The target was a DUF2808 domain-containing protein from Cyanobacteriota.

Target sequence: MRAYFAAAFAAASAATLCSTTLIAGLAPVQAQTCQFLAPVGGNGTTNIVLKTVGPGNPFGRPNWNTDFFVTQPYAIYKFFFTADSSVSATYPIQGYLKFTDGSNLQVINESFAPQMGTGRMWGPFPAIPGKTVSQLNFKIGASADQAATGFTYRISTMGCN

Starting minibinder sequence: MKIKFLKNGVEFDDSKESLPIAAKLLKEIAKKAGIDSDIDENMTLSELDKLMKEYSENIDKLSEEDQDIFEIAAFILMLKKQ

This is the structural model for those sequences.
């Protein structure tokens, strides 16, 4: 049984004013009680992040992490992924719920060797009583194989009530 | 259409022709929900988006697996829009 219930869906669907008013200047997707979350550092035009795994950086941050804003409470969270290229390497993948109190919960920790066109959804991951999720984090990389850069993928995350 | 349910998620095929894949997913959902539909693989992105909105009003009546399939279709459509 999923953490989000029909009542939560009905509440989002009951935003009938949004469907009849054509939403003045904004068209939020509320029809399925789920919302794709906005990426941190995005330009506001898409909730898809396209990334290429870069090399490690001993003097700074590599590009392996992507964060998504959680701007309202959700009952469950999901992560979406698709491979836009193939490489002959195995990548570590981690996913986290990040809380407002500075703590994290790891919900994804696995390795795989994706081929182009491989899609994955992870979840549902329930909200934690007493915790407020502020962001979701998706991390891909580094591979133990130093030649394993250049893998390209697209990711999104979702909150559902 | 290849959908593989895993312990902590779902694996799916997002081939280069992802719009026909999304149409197949929605057709399977409609069939399971008992909705008579004329969905086919040649539907335009606009037609599929309209159907997604129509089905979203009934997603809470679907099984957990069918809700995952619906959300995967939404992801695929979003990939094609942007």
């Amino acid at each position: 049984m999923r953490a989000y219930f029909a009542a939560a869906f009905a509440a989002a669907s009951a935003a009938t004013l949004c469907s009849t008013t054509l939403i003045a200047g904004l068209a939020p997707v509320q029809a399925q009680t789920c919302q794709f979350l906005a990426p941190v550092g995005g330009n506001g035009t898409t909730n898809i992040v396209l990334k290429t795994v870069g090399p490690g950086n001993p003097f700074g941050r590599p590009n392996w992490n992507t964060d998504f804003f959680v701007t309202q409470p959700y009952a469950i969270y999901k992560f979406f992924f698709t491979a836009d290229s193939s490489v002959s390497a195995t990548y570590p993948i981690q996913g986290y719920l990040k809380f407002t109190d500075g703590s994290n919960l790891q919900v994804i920790n696995e390795s795989f060797a994706p081929q182009m066109g491989t899609g994955r959804m992870w979840g549902p991951f329930p909200a934690i009583p007493g915790k407020t999720v502020s962001q979701l984090n998706f991390k891909i990389g580094a591979s133990a194989d130093q030649a394993a850069t250049g893998f390209t993928y697209r990711i999104s995350t979702m909150g559902c009530n | 259409m290849k959908i593989k349910f895993l312990k902590n998620g779902v694996e799916f095929d997002d081939s280069k022709e992802s719009l026909p894949i999304a149409a197949k997913l929605l057709k399977e959902i409609a069939k399971k929900a008992g909705i008579d539909s004329d969905i086919d693989e040649n539907m335009t992105l606009s037609e599929l988006d309209k159907l997604m909105k129509e089905y979203s009003e009934n997603i809470d009546k679907l099984s957990e697996e069918d809700q995952d399939i619906f959300e995967i279709a939404a992801f695929i459509l979003m990939l094609k829009k942007q």

All structures and effects on binding were predicted computationally, not measured.

The first variant was M52V+L79V. In the binder, Met52 had no consistent partner, while Leu79 on helix 3 touched target Ile48, Thr82 and Arg154. Predicted binding was stronger, and both substitutions were kept. Val79 gave up Ile48, but its backbone hydrogen-bonded to target Arg154, as did binder Gln82. The smaller side chain may have let the arginine approach, although its effect was not separated from that of M52V.

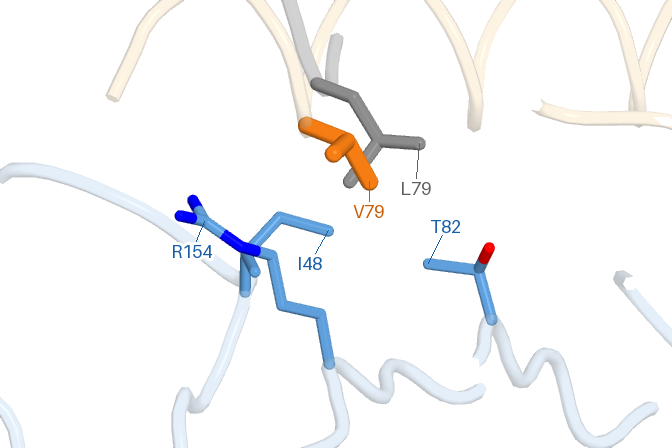
L79V, with the old side chain in gray, the new one in orange, and target Ile48, Thr82 and Arg154 in blue. Each close-up shows one of several predicted models, with close polar atoms joined by dashes; the text counts only contacts that most of the models share.

N8W+F12Q+D14N changed binder residues in and around strand 2 whose backbones paired with target Gly123, Gly119 and Gly117, respectively. This variant was predicted to bind far worse. It could not be placed reliably on the target, so disrupted strand pairing was only a possible explanation.

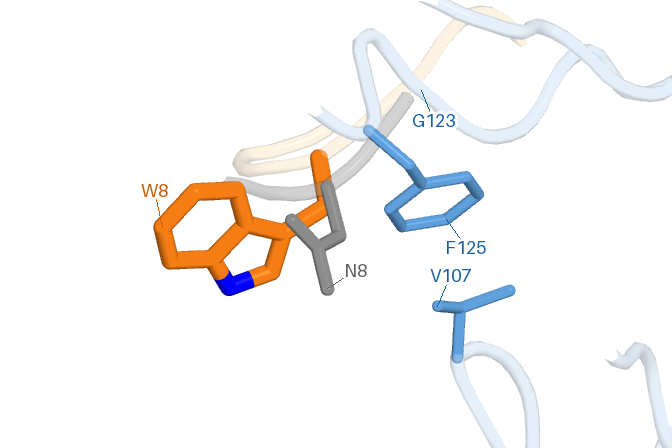
N8W, overlaid on the earlier design's pose, with target Val107, Gly123 and Phe125.

K4T+S46D+E57K replaced residues in binder strand 1 and helix 2 that made no lasting contact with the target. The combination was predicted to be neutral and was not kept. The new side chains also found no partners, probably explaining why the altered charges mattered little.

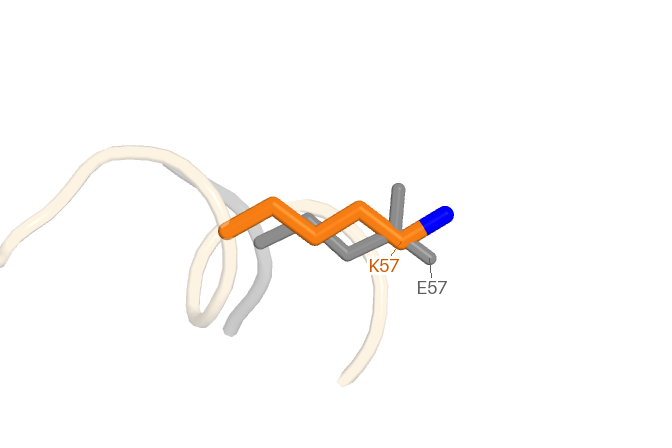
E57K, with no target residue near enough to be drawn.

In D13S+D14Y+D60S, binder Asp13 had grazed target Gly117, Asp14 had hydrogen-bonded to Thr82 and Gly117, and Asp60 had lightly touched Ala31 and Gln32. The modelled interface improved, making this the best design so far. Ser13 rested on target Thr118, Tyr14 lay against Thr82 and Gly117 while retaining the backbone bond, and Ser60 hydrogen-bonded to the Gln32 backbone. Binder Asp49 and Val52 also reached target Asn47 and Phe36. Replacing three carboxylates with neutral groups may have seated both strand and helix more closely, but no single substitution could be credited.

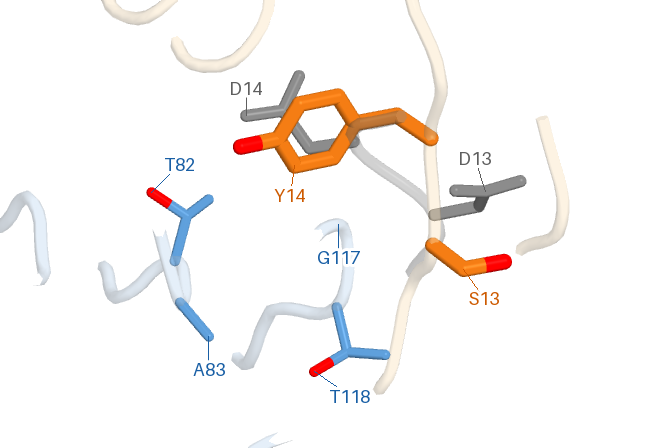
D14Y and D13S with target Thr82, Ala83, Gly117 and Thr118.

E11W+S13R+V79K altered binder residues that touched target Arg120, Thr118 and Arg154, respectively. Predicted binding was much weaker than for the best design so far. Trp11 and Arg13 both contacted target Thr118, while Lys79 formed a salt bridge with Asp84 but sat close to Arg154. Repulsion from that arginine, or the added bulk, may have outweighed the new bridge.

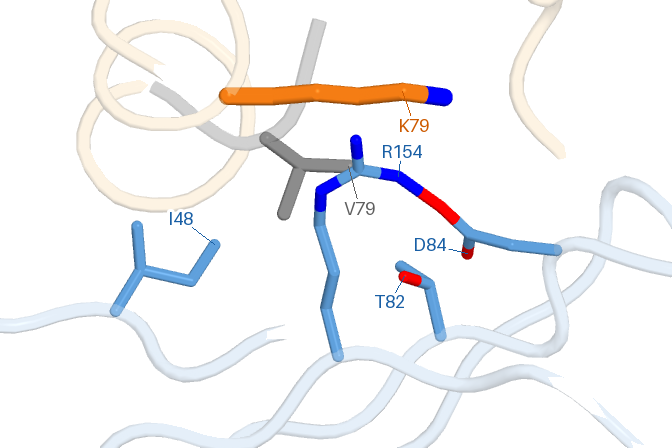
V79K with target Ile48, Thr82, Asp84 and Arg154.

S60L+K61I lay in binder helix 2, where Ser60 hydrogen-bonded to the backbone of target Gln32 and Lys61 had no regular partner. The pair was predicted to be deleterious. Leu60 still touched Gln32 but had no hydroxyl to offer, a plausible cost beside a polar backbone.

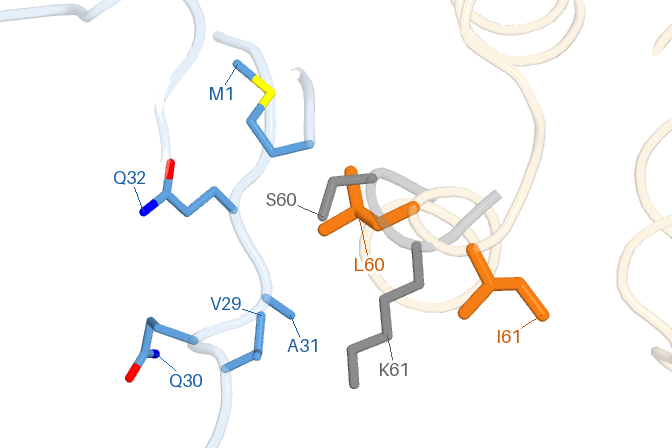
S60L and K61I near target Gln30, Ala31 and Gln32.

Before L6Q+Y14T+V79Y, binder Leu6 leaned on target Arg120, Tyr14 on Thr82 and Gly117, and Val79 on Arg154. The modelled interface deteriorated sharply. Tyr79 gained a hydrogen bond to target Asp84, but Gln6 lost contact and Thr14 retained only its backbone bond. Reduced packing at these two positions may have contributed, as may the loss of the bond between binder Gln82 and target Arg154.

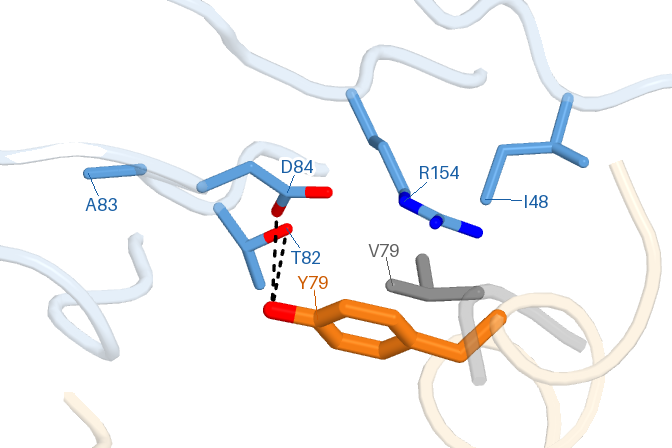
V79Y with target Ile48, Thr82, Asp84 and Arg154.

K53T+S56E+F75M involved two binder helices. Lys53 touched target Gln35, Ser56 hydrogen-bonded to the Cys34 backbone, and Phe75 nestled among Phe36, Ile48, Phe80, Phe81, Thr82, Ile155 and Ser156. The variant was predicted to bind much more weakly. Met75 reached only target Phe36, Thr53 lost contact, and Glu56 merely brushed the surface. A flexible methionine probably could not replace the broad ring, though the helix 2 losses could also have mattered.

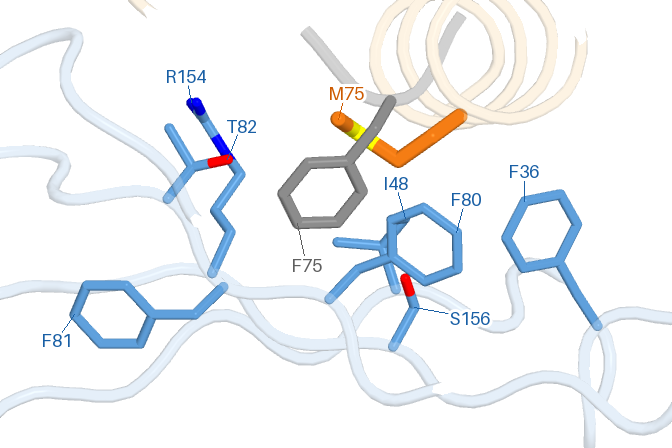
F75M with target Phe36, Ile48, Phe80 and Thr82.

With T44S+V52A+E71N, the binder residues replaced were Thr44, which had no stable contact, Val52, which touched target Phe36, and Glu71, which formed a salt bridge with target Lys78. Predicted binding became far weaker. Ala52 fell short of Phe36, and Asn71 stayed against target Phe80 and Met158 without the bridge. Both the lost charge pair and the lost hydrophobic contact were likely costs.

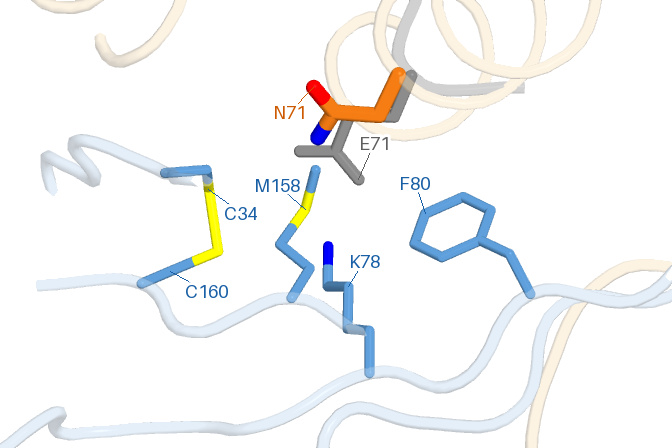
E71N with target Lys78, Phe80 and Met158.

K61H+Q82M changed the binder's unengaged Lys61 and its terminal Gln82, which hydrogen-bonded to target Arg154 and the Ile48 backbone. This design was predicted to bind worse. Met82 lay against target Ile48, Leu50 and Arg154, and the binder shifted position. Nonpolar contact apparently did not make up for the hydrogen bonds.

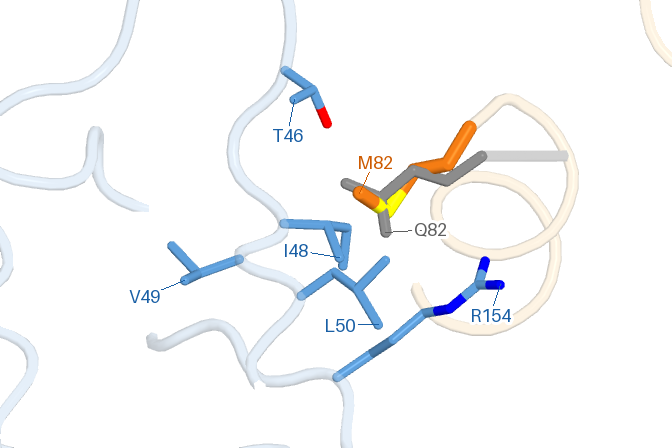
Q82M with target Ile48, Leu50 and Arg154.

Next came F12W+L45Y+E57L. Binder Phe12 covered target Thr82, Gly119 and Arg120, Leu45 skimmed Thr46, and Glu57 touched Ala31 and shared a backbone hydrogen bond with Gln32. The modelled interface deteriorated. Trp12 kept the strand pairing but exchanged target Thr82 for Met121, while Tyr45 and Leu57 found no partners. The larger ring may have disturbed binder Tyr14, which lost its packing, though the change at position 57 offered another explanation.

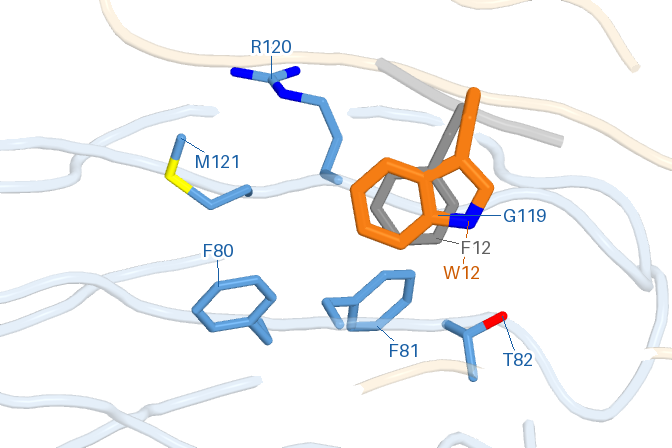
F12W with target Thr82, Gly119, Arg120 and Met121.

E57K+F75V replaced binder Glu57, beside target Ala31 and Gln32, and Phe75, in the largely hydrophobic patch around target Phe80. It was predicted to be strongly deleterious. Lys57 lost contact, and Val75 touched only target Phe36 and Phe80, suggesting that valine was too small. E57K had been part of a neutral variant, but that was before position 57 engaged the target.

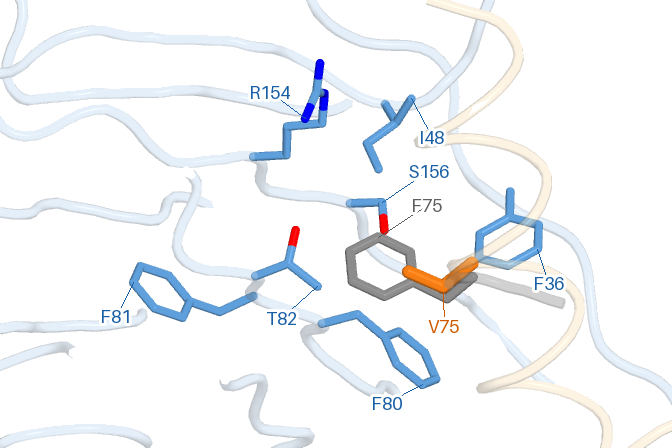
F75V with target Phe36, Ile48, Phe80 and Ser156.

In E11Q+K61M, binder Glu11 had rested against target Arg120, while Lys61 had no persistent contact. Predicted binding was much weaker. Gln11 still touched Arg120 and Met61 remained free, although binder Ser13, Asp49 and Val52 lost contacts. Removing a negative charge near the arginine may have mattered, but the local contacts did not explain so large an effect.

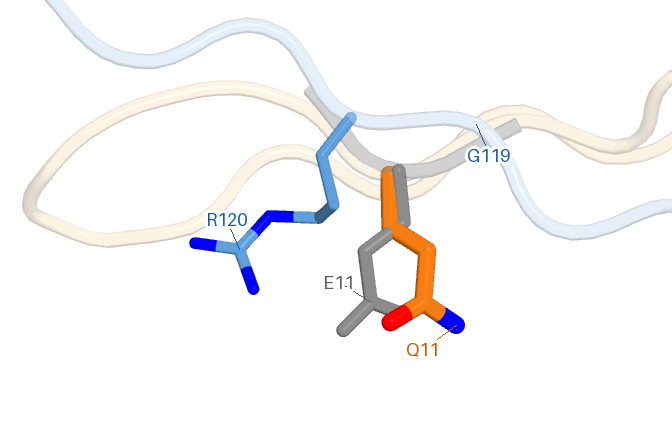
E11Q with target Gly119 and Arg120.

D68I+V79E changed binder Asp68, which formed a salt bridge with target Lys78, and Val79, next to target Arg154. The variant was predicted to bind far worse. Ile68 lost its bridge, while Glu79 gained one with Arg154 but approached the like-charged target Asp84. With opposite charges flanking position 79, either sign probably met some repulsion, although losing the Lys78 bridge could equally have been responsible.

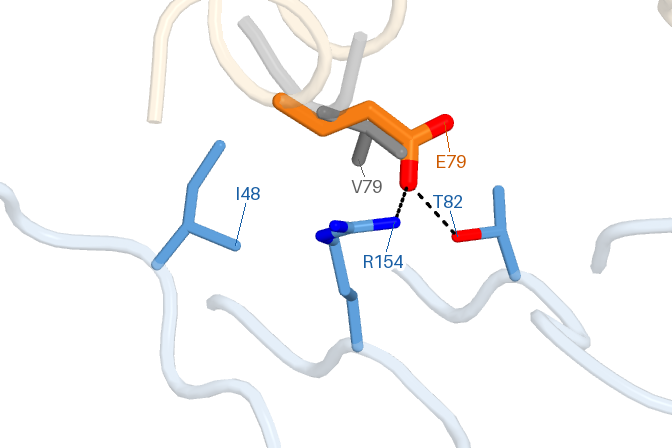
V79E with target Ile48, Thr82 and Arg154.

E57M+F75I again altered the binder residues lying against target Ala31 and Gln32 and on the hydrophobic patch. The modelled interface deteriorated greatly. Met57 had no stable partner, and Ile75 reached only target Phe36 and Phe80. As with methionine and valine, hydrophobicity alone seemed insufficient at position 75, though none of these replacements was tested by itself.

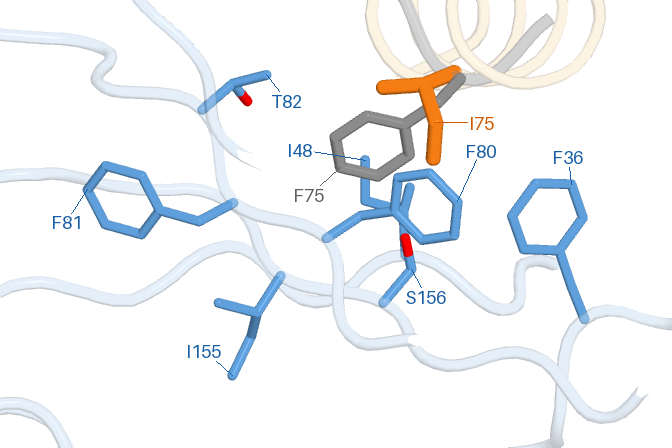
F75I with target Phe36, Ile48, Phe80 and Ile155.

The best design overall carried D13S+D14Y+M52V+D60S+L79V. It was predicted to bind much more tightly than the starting minibinder, with a confidently modelled interface.

Final sequence: MKIKFLKNGVEFSYSKESLPIAAKLLKEIAKKAGIDSDIDENMTLSELDKLVKEYSENISKLSEEDQDIFEIAAFILMVKKQ

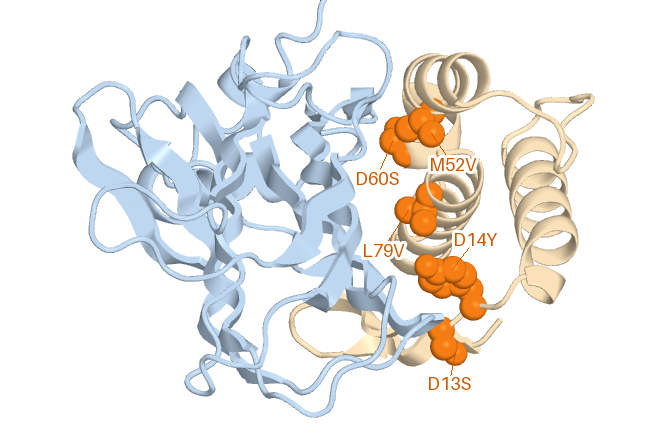
The final complex, with the target in pale blue, the binder in pale orange and the substituted side chains as orange spheres.

The predictions favored a binder that paired its backbone, at positions 8 to 14, with target Gly117 to Gly123, and placed the aromatic Phe75 among target Phe36, Ile48 and Phe80. Along the paired segment, the preferred design had an acidic Glu11 beside target Arg120, a small Ser13, and the rings of Phe12 and Tyr14 against target Thr82. Elsewhere it offered acidic Asp68 and Glu71 to target Lys78, and compact valines at 52 and 79 to target Phe36 and Arg154. Its polar Ser56, Ser60 and Gln82 hydrogen-bonded to the target backbone.

The predictions disfavored aliphatic replacements for binder Phe75, charged or bulky side chains at 79, removal of the acids facing target Lys78, and nonpolar residues at 60 or 82. Because every variant combined substitutions, these preferences for individual positions remained inferences.